The starting design is an 89-residue helical minibinder, modelled against a YokE-like PH domain-containing protein from Flavobacteriaceae. Its fifth helix supplies most of the interface, joined by helices 3 and 4 and the loop leading into helix 5.

Starting binder: MLEELRRYFRSPRQRRIFDEFVDAVERGNAVRALYLFVRLANENPGFVRGLYEVYRRMEDDIGDDSVESVRERHTVRQVLYNYSRLARQ

Target: MKKRKENIKKQILKKLEYYRKERGITFFDNPNHHFKENIILDDNELEVLSIKLNRSRKILITTKYIYFINKNILTKILGKDIDRFDYMEFINGEEIIESKSKIKIKLFRFKMYFRIGSYRIVKKDGSFTELTIWKTQFADCLNECVKKLKFVGNKYEAI

Co-folded model of the target and the binder:
């Protein structure tokens, strides 16, 4: 029971090791390393990582919640309340999968398409948090966090 | 698996391009993977849905936390995400 939160943290950190090199993502491996924000954690909650989106926006990941900070406004989503993470362009992309038009590629423009995107964290009650994320690596990291928190939340919090 | 998608291509040239695409995904080279994907998709549009269906199975595999698996999922997500943006321009 007391080891459960530490095991969850270890699992999340291992899953996200690919993103450790990413500038703007901070891993909280060391038990003495804490969020700079004054967030009161639950007894069964540990700090895992943070994603600095820009000067005013930050995402904090624990073993239990996803916290969103926007200009000192703090909101949070409990892992077990999550239904899914949507890449909004994928929804449109499903419609495009049936397109028969050939795509012409100008190679020098590919880097421009790896830019700002729109995403949603959709809760089981149908409500959602909409996110505009400049760097797709941040969005993908968040997606992996969302999946893991949903899984552990449903497994351990529903009882 | 990505390898099952090889069946979409029959010519030796197309299969060489497909094998390069798989290598780019395994290395995490999203820019090269996207370029190769568009070339392959232009030759067989059914490949686009094929990759999407493989990707959905990759997303459902919660137990595979290896760095290699995360890199592959990340790269395939980037390919599909940016393909949809290219297709809409």
């Amino acid at each position: 029971m007391k080891k459960r939160k530490e095991n969850i943290k270890k699992q999340i950190l291992k899953k996200l090791e690919y993103y450790r090199k990413e500038r703007g993502i901070t891993f909280f491996d060391n038990p003495n390393h804490h969020f700079k924000e004054n967030i009161i954690l639950d007894d069964n909650e540990l700090e895992v990582l943070s994603i600095k989106l820009n000067r005013s926006r930050k995402i904090l990941i624990t073993t239990k919640y996803i916290y969103f900070i926007n200009k000192n406004i703090l909101t949070k989503i409990l892992g077990k309340d999550i239904d899914r993470f949507d890449y909004m362009e994928f929804i449109n992309g499903e419609e495009i999968i049936e397109s028969k038009s050939k795509i012409k590629i100008k190679l020098f423009r590919f880097k421009m398409y790896f830019r700002i995107g729109s995403y949603r964290i959709v809760k089981k009650d149908g409500s959602f948090t909409e996110l505009t994320i400049w760097k797709t690596q941040f969005a993908d990291c968040l997606n992996e966090c969302v999946k893991k928190l949903k899984f552990v939340g449903n497994k351990y919090e529903a009882i | 698996m990505l390898e099952e998608l090889r069946r979409y291509f029959r010519s030796p040239r197309q299969r060489r391009i497909f094998d390069e695409f798989v290598d780019a995904v395994e290395r995490g080279n999203a820019v090269r993977a996207l370029y190769l994907f568009v070339r392959l998709a232009n030759e067989n549009p059914g490949f686009v849905r094929g990759l999407y269906e493989v990707y959905r199975r990759m997303e459902d595999d919660i137990g595979d936390d290896s760095v290699e698996s995360v890199r592959e999922r990340h790269t395939v997500r980037q390919v599909l995400y940016n393909y949809s943006r290219l297709a809409r321009q």

Helix 5 runs from the target's Tyr18 and Tyr19, past its acidic Asp140 and Glu144, to a target loop containing Glu89 and Phe90. Helix 4 also meets that loop, while helix 3 lies by the target's Ile103 and Ile105. All structures and binding outcomes here are computed, not measured.

## Variant 1: p.Arg88Ser

Is the p.Arg88Ser variant predicted to bind more tightly than the starting design?

Result: No, about as tightly. Arg88, on helix 5, forms a salt bridge with the target's Glu89, whereas serine only grazes target Ile91. The bridge seems dispensable, or is offset by new contacts such as a hydrogen bond from binder Tyr81 to the same glutamate. Arg88 stays.

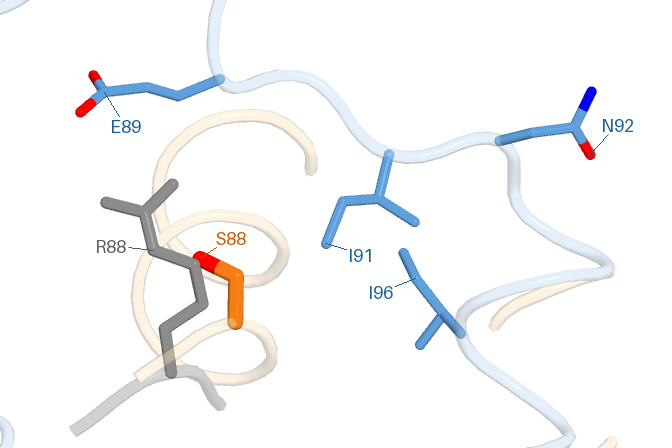
The p.Arg88Ser site, with the old side chain gray, the new one orange, and target residues including Glu89 and Ile91 blue. Here and below, any dashes link polar atoms that lie close in one sampled model; the text follows the consensus of the predictions, so the two can differ.

## Variant 2: p.Glu59Arg

Following p.Glu59Arg, how does the binder compare with the starting design?

Result: It is predicted to bind far worse. Glu59, on helix 4, pairs with the target's Lys147. The variant cannot be placed reliably, but putting a positive charge opposite that lysine probably turns attraction into repulsion.

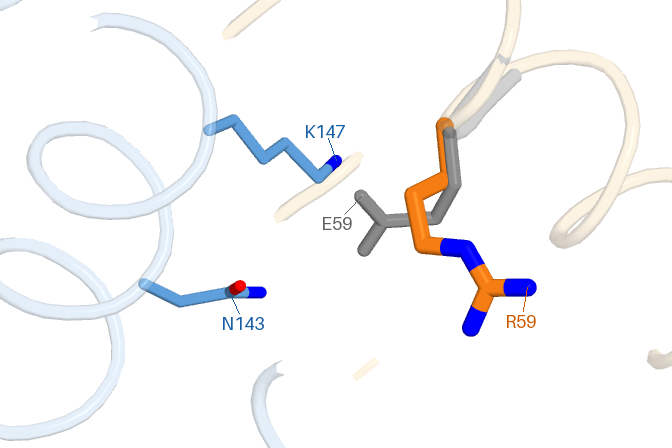
The p.Glu59Arg variant overlaid on the earlier pose, beside target Asn143 and Lys147.

## Variant 3: p.Val38Ser

What happens to affinity when p.Val38Ser is introduced?

Result: Predicted affinity rises, and the mutation is kept. This helix 3 position exchanges contact with the target's Ile103 for Ile105. Elsewhere, binder Val31 reaches target Arg109, and binder Ser84 hydrogen-bonds to the backbone of target Ile91. Serine is no natural partner for isoleucine, so the benefit may come from a smaller side chain letting its neighbours settle differently.

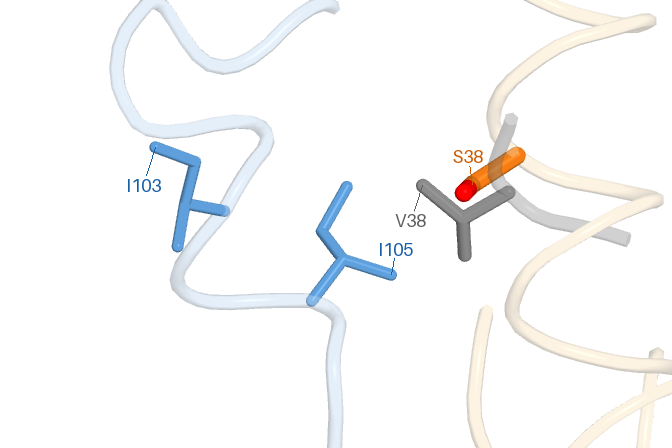
The p.Val38Ser site with target Ile103 and Ile105.

## Variant 4: p.Arg85Phe

If we introduce p.Arg85Phe, should we expect to improve on the best design so far?

Result: Yes, improvement is expected, and the mutation carries forward. Arg85, on helix 5, forms a salt bridge with the target's Glu89 and a hydrogen bond to its Ile116 backbone, but also lies against its Arg115. Phenylalanine gives up those bonds while still touching Glu89 and Arg115. Relief from charge repulsion plausibly outweighs the loss.

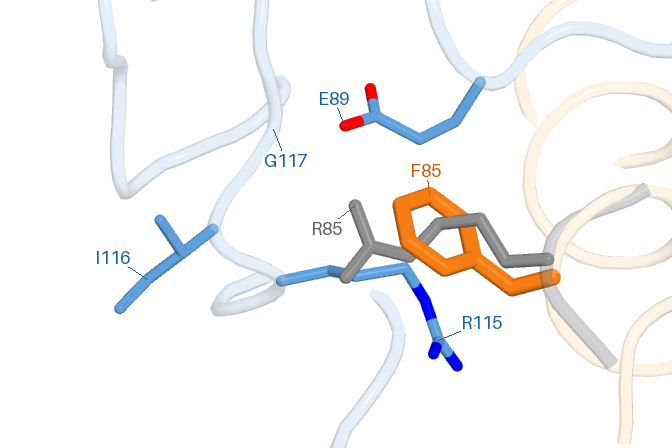
The p.Arg85Phe site with target Glu89, Arg115 and Ile116.

## Variant 5: p.His74Ile

What is your verdict on p.His74Ile: a help, a hindrance, or neither?

Result: A major hindrance to predicted binding. His74, on helix 5, nestles against the target's Tyr18 and Gln137 and hydrogen-bonds to its Tyr19 and Asp140. An isoleucine side chain can make neither bond, which may be why no dependable arrangement of the complex emerges.

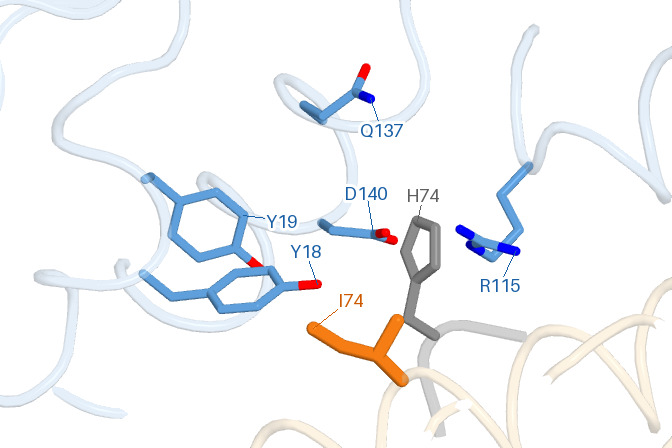
The p.His74Ile site with target Tyr18, Tyr19, Gln137 and Asp140.

## Variant 6: p.Asn82Met

Up, down, or flat: how does p.Asn82Met affect predicted binding?

Result: Up, so methionine is retained. Asn82, on helix 5, touches the target's Met112 and hydrogen-bonds to its Arg115. Methionine keeps only the Met112 contact, and a flexible nonpolar chain probably suits that neighbour better. New backbone hydrogen bonds from binder Glu59 and Ile62 to target Lys147 and Lys15, respectively, may contribute.

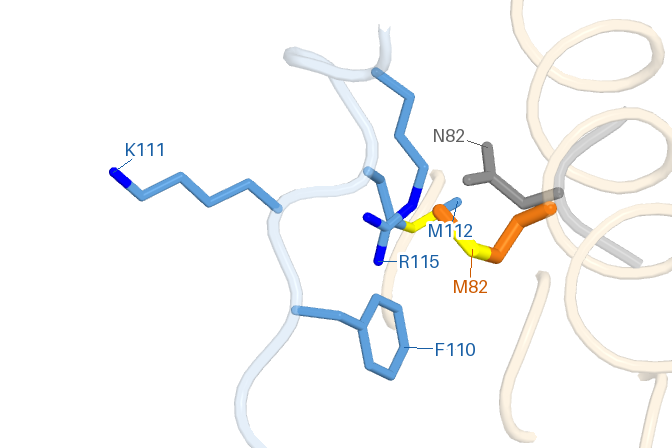
The p.Asn82Met site with target Met112 and Arg115.

## Variant 7: p.Arg77Ile

Is the p.Arg77Ile variant predicted to bind more tightly than the best design so far?

Result: No, far less tightly. Arg77, on helix 5, hydrogen-bonds to the target's Tyr87, rests against its Asp140 and forms a salt bridge with its Glu144. With isoleucine, the binder's placement becomes uncertain. Those polar contacts apparently matter more than any repulsion from nearby target Lys147.

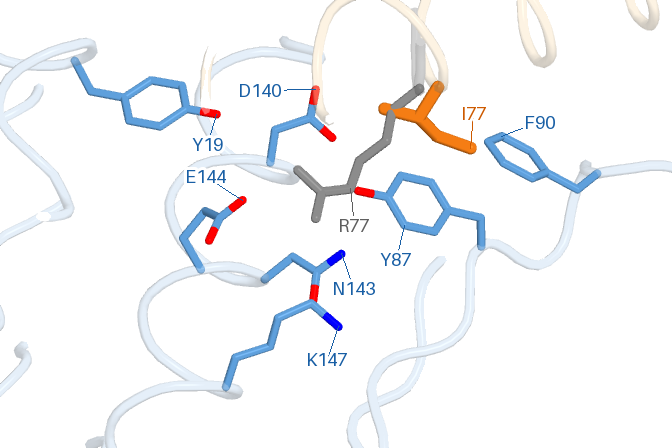
The p.Arg77Ile variant overlaid on the earlier pose, beside target Tyr87, Asp140 and Glu144.

## Variant 8: p.Tyr81His

Following p.Tyr81His, how does the binder compare with the best design so far?

Result: It is predicted to bind better, and histidine is adopted. Tyr81, on helix 5, contacts the target's Phe90 and Thr136. Histidine keeps both, adds target Tyr87 and Tyr119, and hydrogen-bonds to target Asp140, while its backbone bonds to target Arg115. The smaller ring seems to fit this partly aromatic, partly polar site more closely.

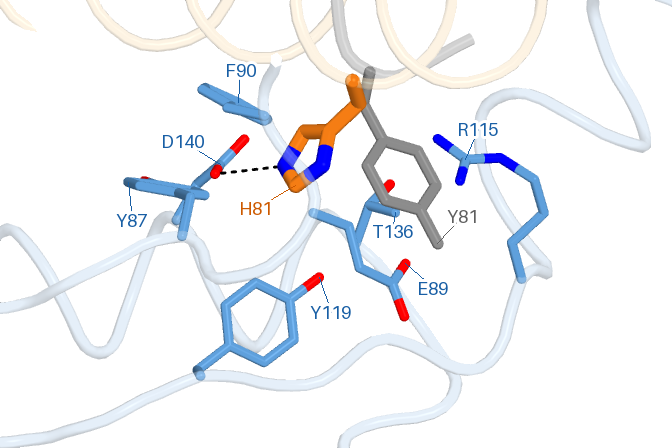
The p.Tyr81His site with target Tyr87, Phe90, Tyr119 and Asp140.

## Variant 9: p.Leu80Val

What happens to affinity when p.Leu80Val is introduced?

Result: Predicted affinity falls. Leu80, on helix 5, leans on the target's Phe90. Valine touches both Phe90 and target Tyr87, but the binder shifts and its Tyr52 leaves target Ile91, Asn92 and Gly93 for other partners. Leucine's extra reach may hold a better spacing.

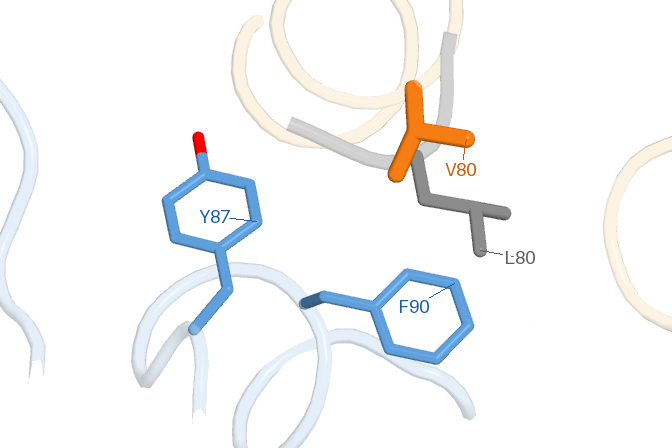
The p.Leu80Val site with target Tyr87 and Phe90.

## Variant 10: p.Arg73Tyr

If we introduce p.Arg73Tyr, should we expect the binder to improve?

Result: No, expect a steep decline. Arg73, on helix 5, forms a salt bridge with the target's Glu144, despite lying near its Lys15. The variant has no trustworthy placement, plausibly because a bulky neutral ring cannot replace that charge pair.

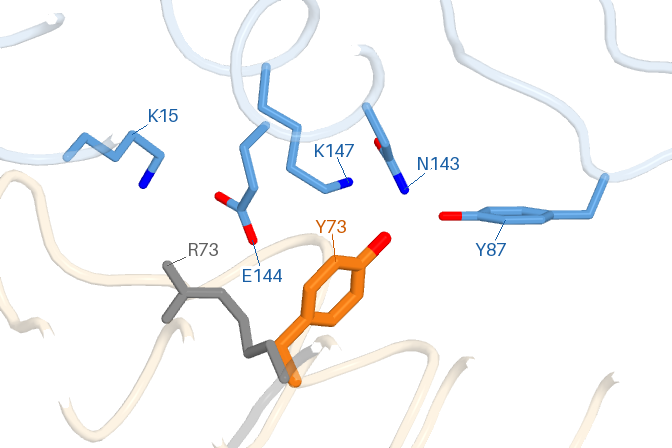
The p.Arg73Tyr variant overlaid on the earlier pose, beside target Lys15 and Glu144.

## Variant 11: p.Arg56Tyr

Would you call p.Arg56Tyr a help, a hindrance, or neither?

Result: A large hindrance, by prediction. Arg56 reaches from helix 4 to hydrogen-bond with the backbone of the target's Asn92. Tyrosine loses this bond and only brushes target Phe90, while binder Ile62 loses contacts with target Lys15 and Lys147. Arginine's long, flexible chain may help tether the target's loop.

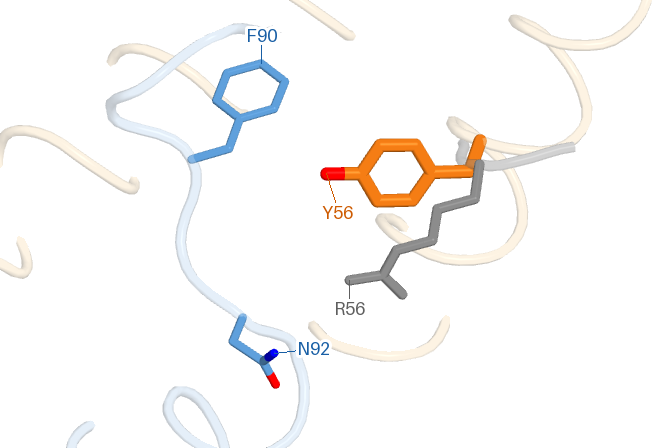
The p.Arg56Tyr site with target Phe90 and Asn92.

## Variant 12: p.Arg73Asn

Up, down, or flat: where does p.Arg73Asn take predicted binding?

Result: Sharply down. Asparagine is short and neutral, unable to reproduce the salt bridge to the target's Glu144, and the complex cannot be modelled with confidence. Since tyrosine fares similarly here, the missing charge is a likelier cause than bulk.

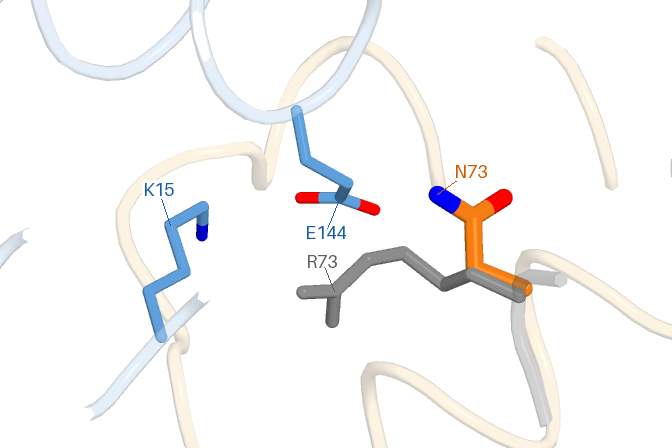
The p.Arg73Asn variant overlaid on the earlier pose, beside target Lys15 and Glu144.

## Variant 13: p.Arg49Leu

Is the p.Arg49Leu variant expected to bind more tightly than the best design so far?

Result: No, much less tightly. Arg49, on helix 4, only skims the target's Gly93 and Glu94, whereas leucine contacts its Ile97 and Glu98. These local contacts do not explain the drop. Hydrogen bonds lost elsewhere, from binder Arg56 and Ile62, may matter, as may losing a positive charge near an acidic loop.

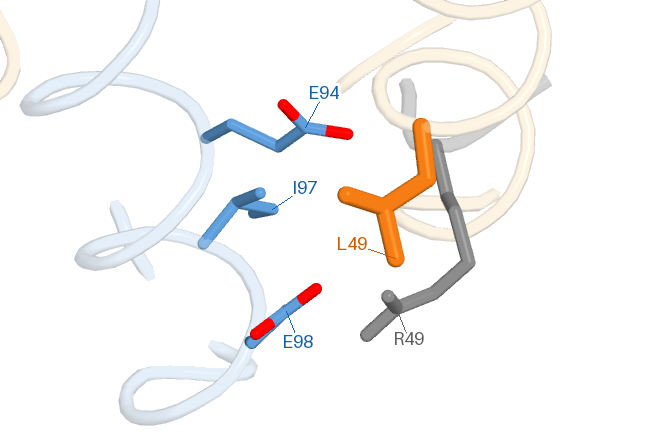
The p.Arg49Leu site, with the old binder overlaid on the new pose, beside target Glu94, Ile97 and Glu98.

## Variant 14: p.Tyr52Arg

Following p.Tyr52Arg, how does the binder compare with the best design so far?

Result: Its modelled binding is far worse. Tyr52, on helix 4, lies along the target's Ile91, Asn92 and Gly93. Arginine meets target Phe90 instead, the binder moves, and its Arg56, Glu59 and Gly63 lose hydrogen bonds. The flat ring probably helps seat helix 4 against this loop.

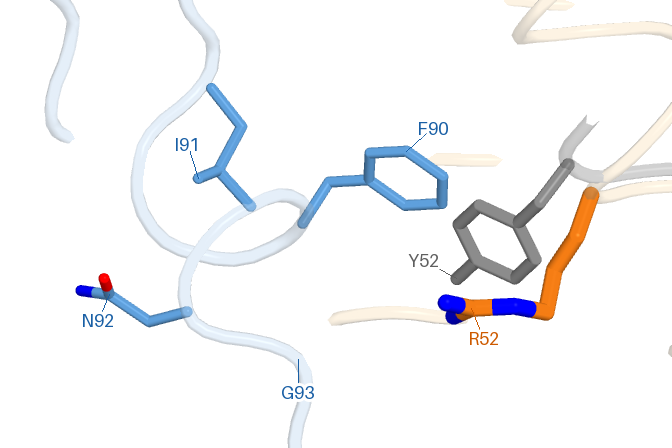
The p.Tyr52Arg site with target Phe90, Ile91, Asn92 and Gly93.

## Variant 15: p.Leu86Val

What happens to affinity when p.Leu86Val is introduced?

Result: Predicted affinity holds about steady, so Leu86 stays. Near the end of helix 5, leucine scarcely reaches the target's Ile97, while valine contacts its Ile103. Gains and losses elsewhere appear to balance, suggesting that this position tolerates a smaller nonpolar residue.

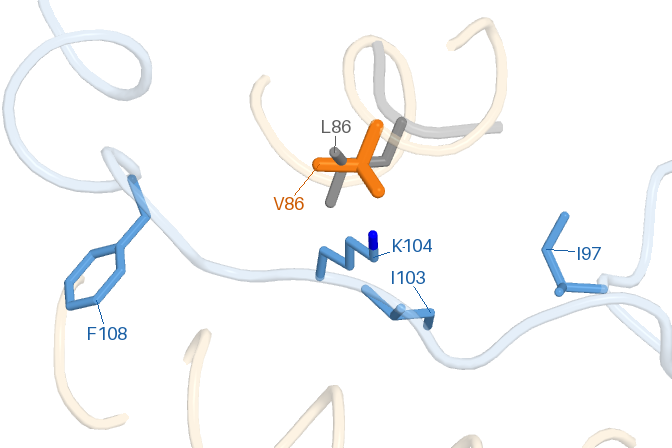
The p.Leu86Val site with target Ile97 and Ile103.

## Variant 16: p.Gln78Met

If we introduce p.Gln78Met, should we expect an improvement?

Result: No, expect a large decline. Gln78, on helix 5, touches the target's Tyr113 and hydrogen-bonds to its Thr136 and Asp140. Methionine makes only glancing contact with the latter two. As the side chains are similar in size, the loss of the amide's bonds is the likely cause.

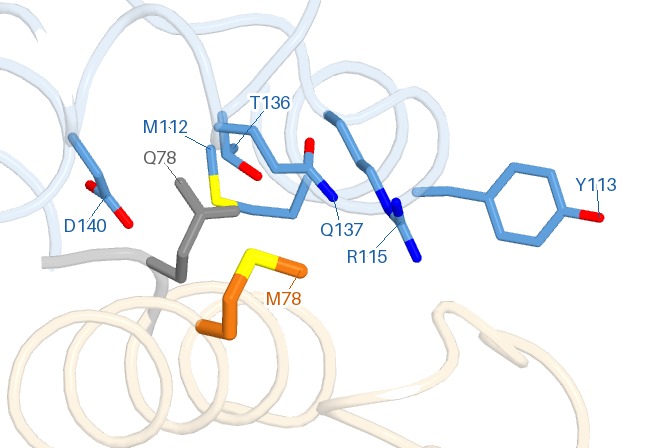
The p.Gln78Met site with target Tyr113, Thr136 and Asp140.

## Variant 17: p.Arg77Pro

What is your verdict on p.Arg77Pro: a help, a hindrance, or neither?

Result: A severe hindrance to computed binding. Proline cannot supply arginine's bonds to the target's Tyr87 and Glu144, and no convincing complex emerges. It may also distort helix 5, although the isoleucine variant suggests that losing arginine is damaging enough.

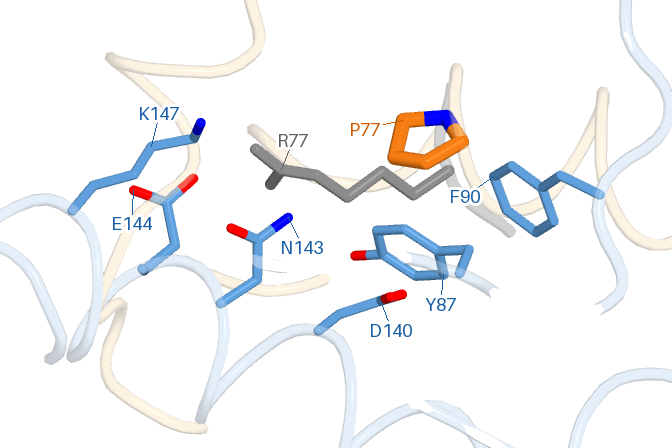
The p.Arg77Pro variant overlaid on the earlier pose, beside target Tyr87, Asp140 and Glu144.

## Variant 18: p.Arg77Asn

Up, down, or flat: how does p.Arg77Asn affect predicted binding?

Result: Far down. Asparagine can form hydrogen bonds, yet the binder's position is again unresolved. Taken with isoleucine and proline, this suggests that the site needs arginine's length and charge to engage the target's Tyr87 and Glu144 together.

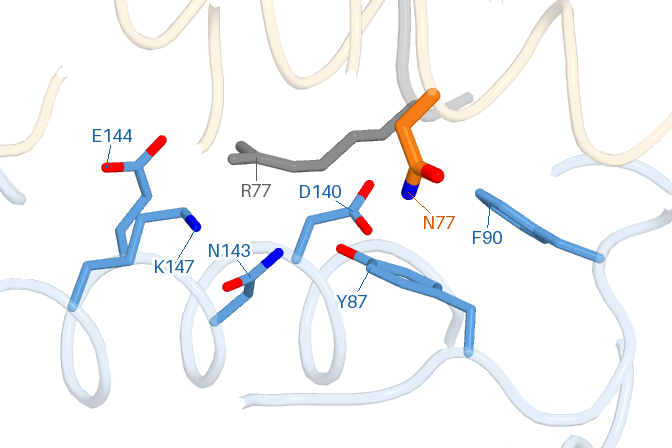
The p.Arg77Asn variant overlaid on the earlier pose, beside target Tyr87, Asp140 and Glu144.

## The resulting design and its lessons

The best design overall is p.Val38Ser/p.Tyr81His/p.Asn82Met/p.Arg85Phe. It is predicted to bind far better than the starting design, and its interface is modelled with confidence.

Final binder: MLEELRRYFRSPRQRRIFDEFVDAVERGNAVRALYLFSRLANENPGFVRGLYEVYRRMEDDIGDDSVESVRERHTVRQVLHMYSFLARQ

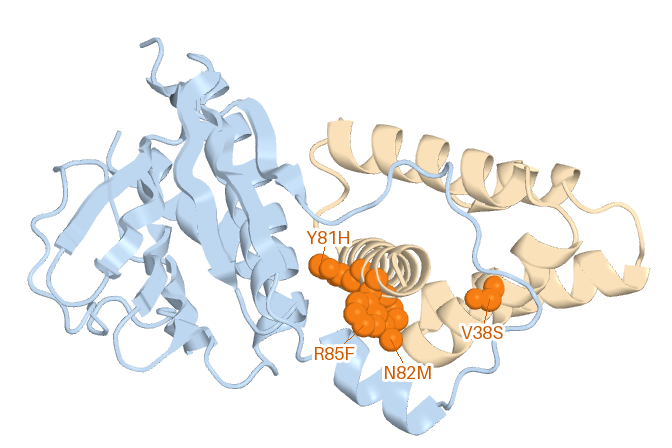
The whole final complex, with the target pale blue, the binder pale orange, and side chains that differ from the start as orange spheres.

The predictions favor a polar core on binder helix 5, facing the target's Asp140 and Glu144. Binder Arg73 and Arg77 supply long, positive side chains for the glutamate, while His74, Gln78 and His81 hydrogen-bond to the aspartate. Beside this core, the binder does well with nonpolar residues: Leu80 against target Phe90, Met82 against target Met112, and Phe85 against target Arg115.

On helix 4, the predictions favor an aromatic Tyr52 and a hydrogen-bonding Arg56 along the target's Asn92 loop, with an acidic Glu59 opposite its Lys147. For less clear reasons, they also prefer arginine to leucine at binder position 49 and serine to valine at 38. Positions 86 and 88 tolerate the replacements tried.

What they disfavor is adding positive charge opposite the target's Lys147 at binder position 59, keeping it beside target Arg115 at position 85, shortening binder Leu80, or stripping the polar core of its charges and hydrogen bonds.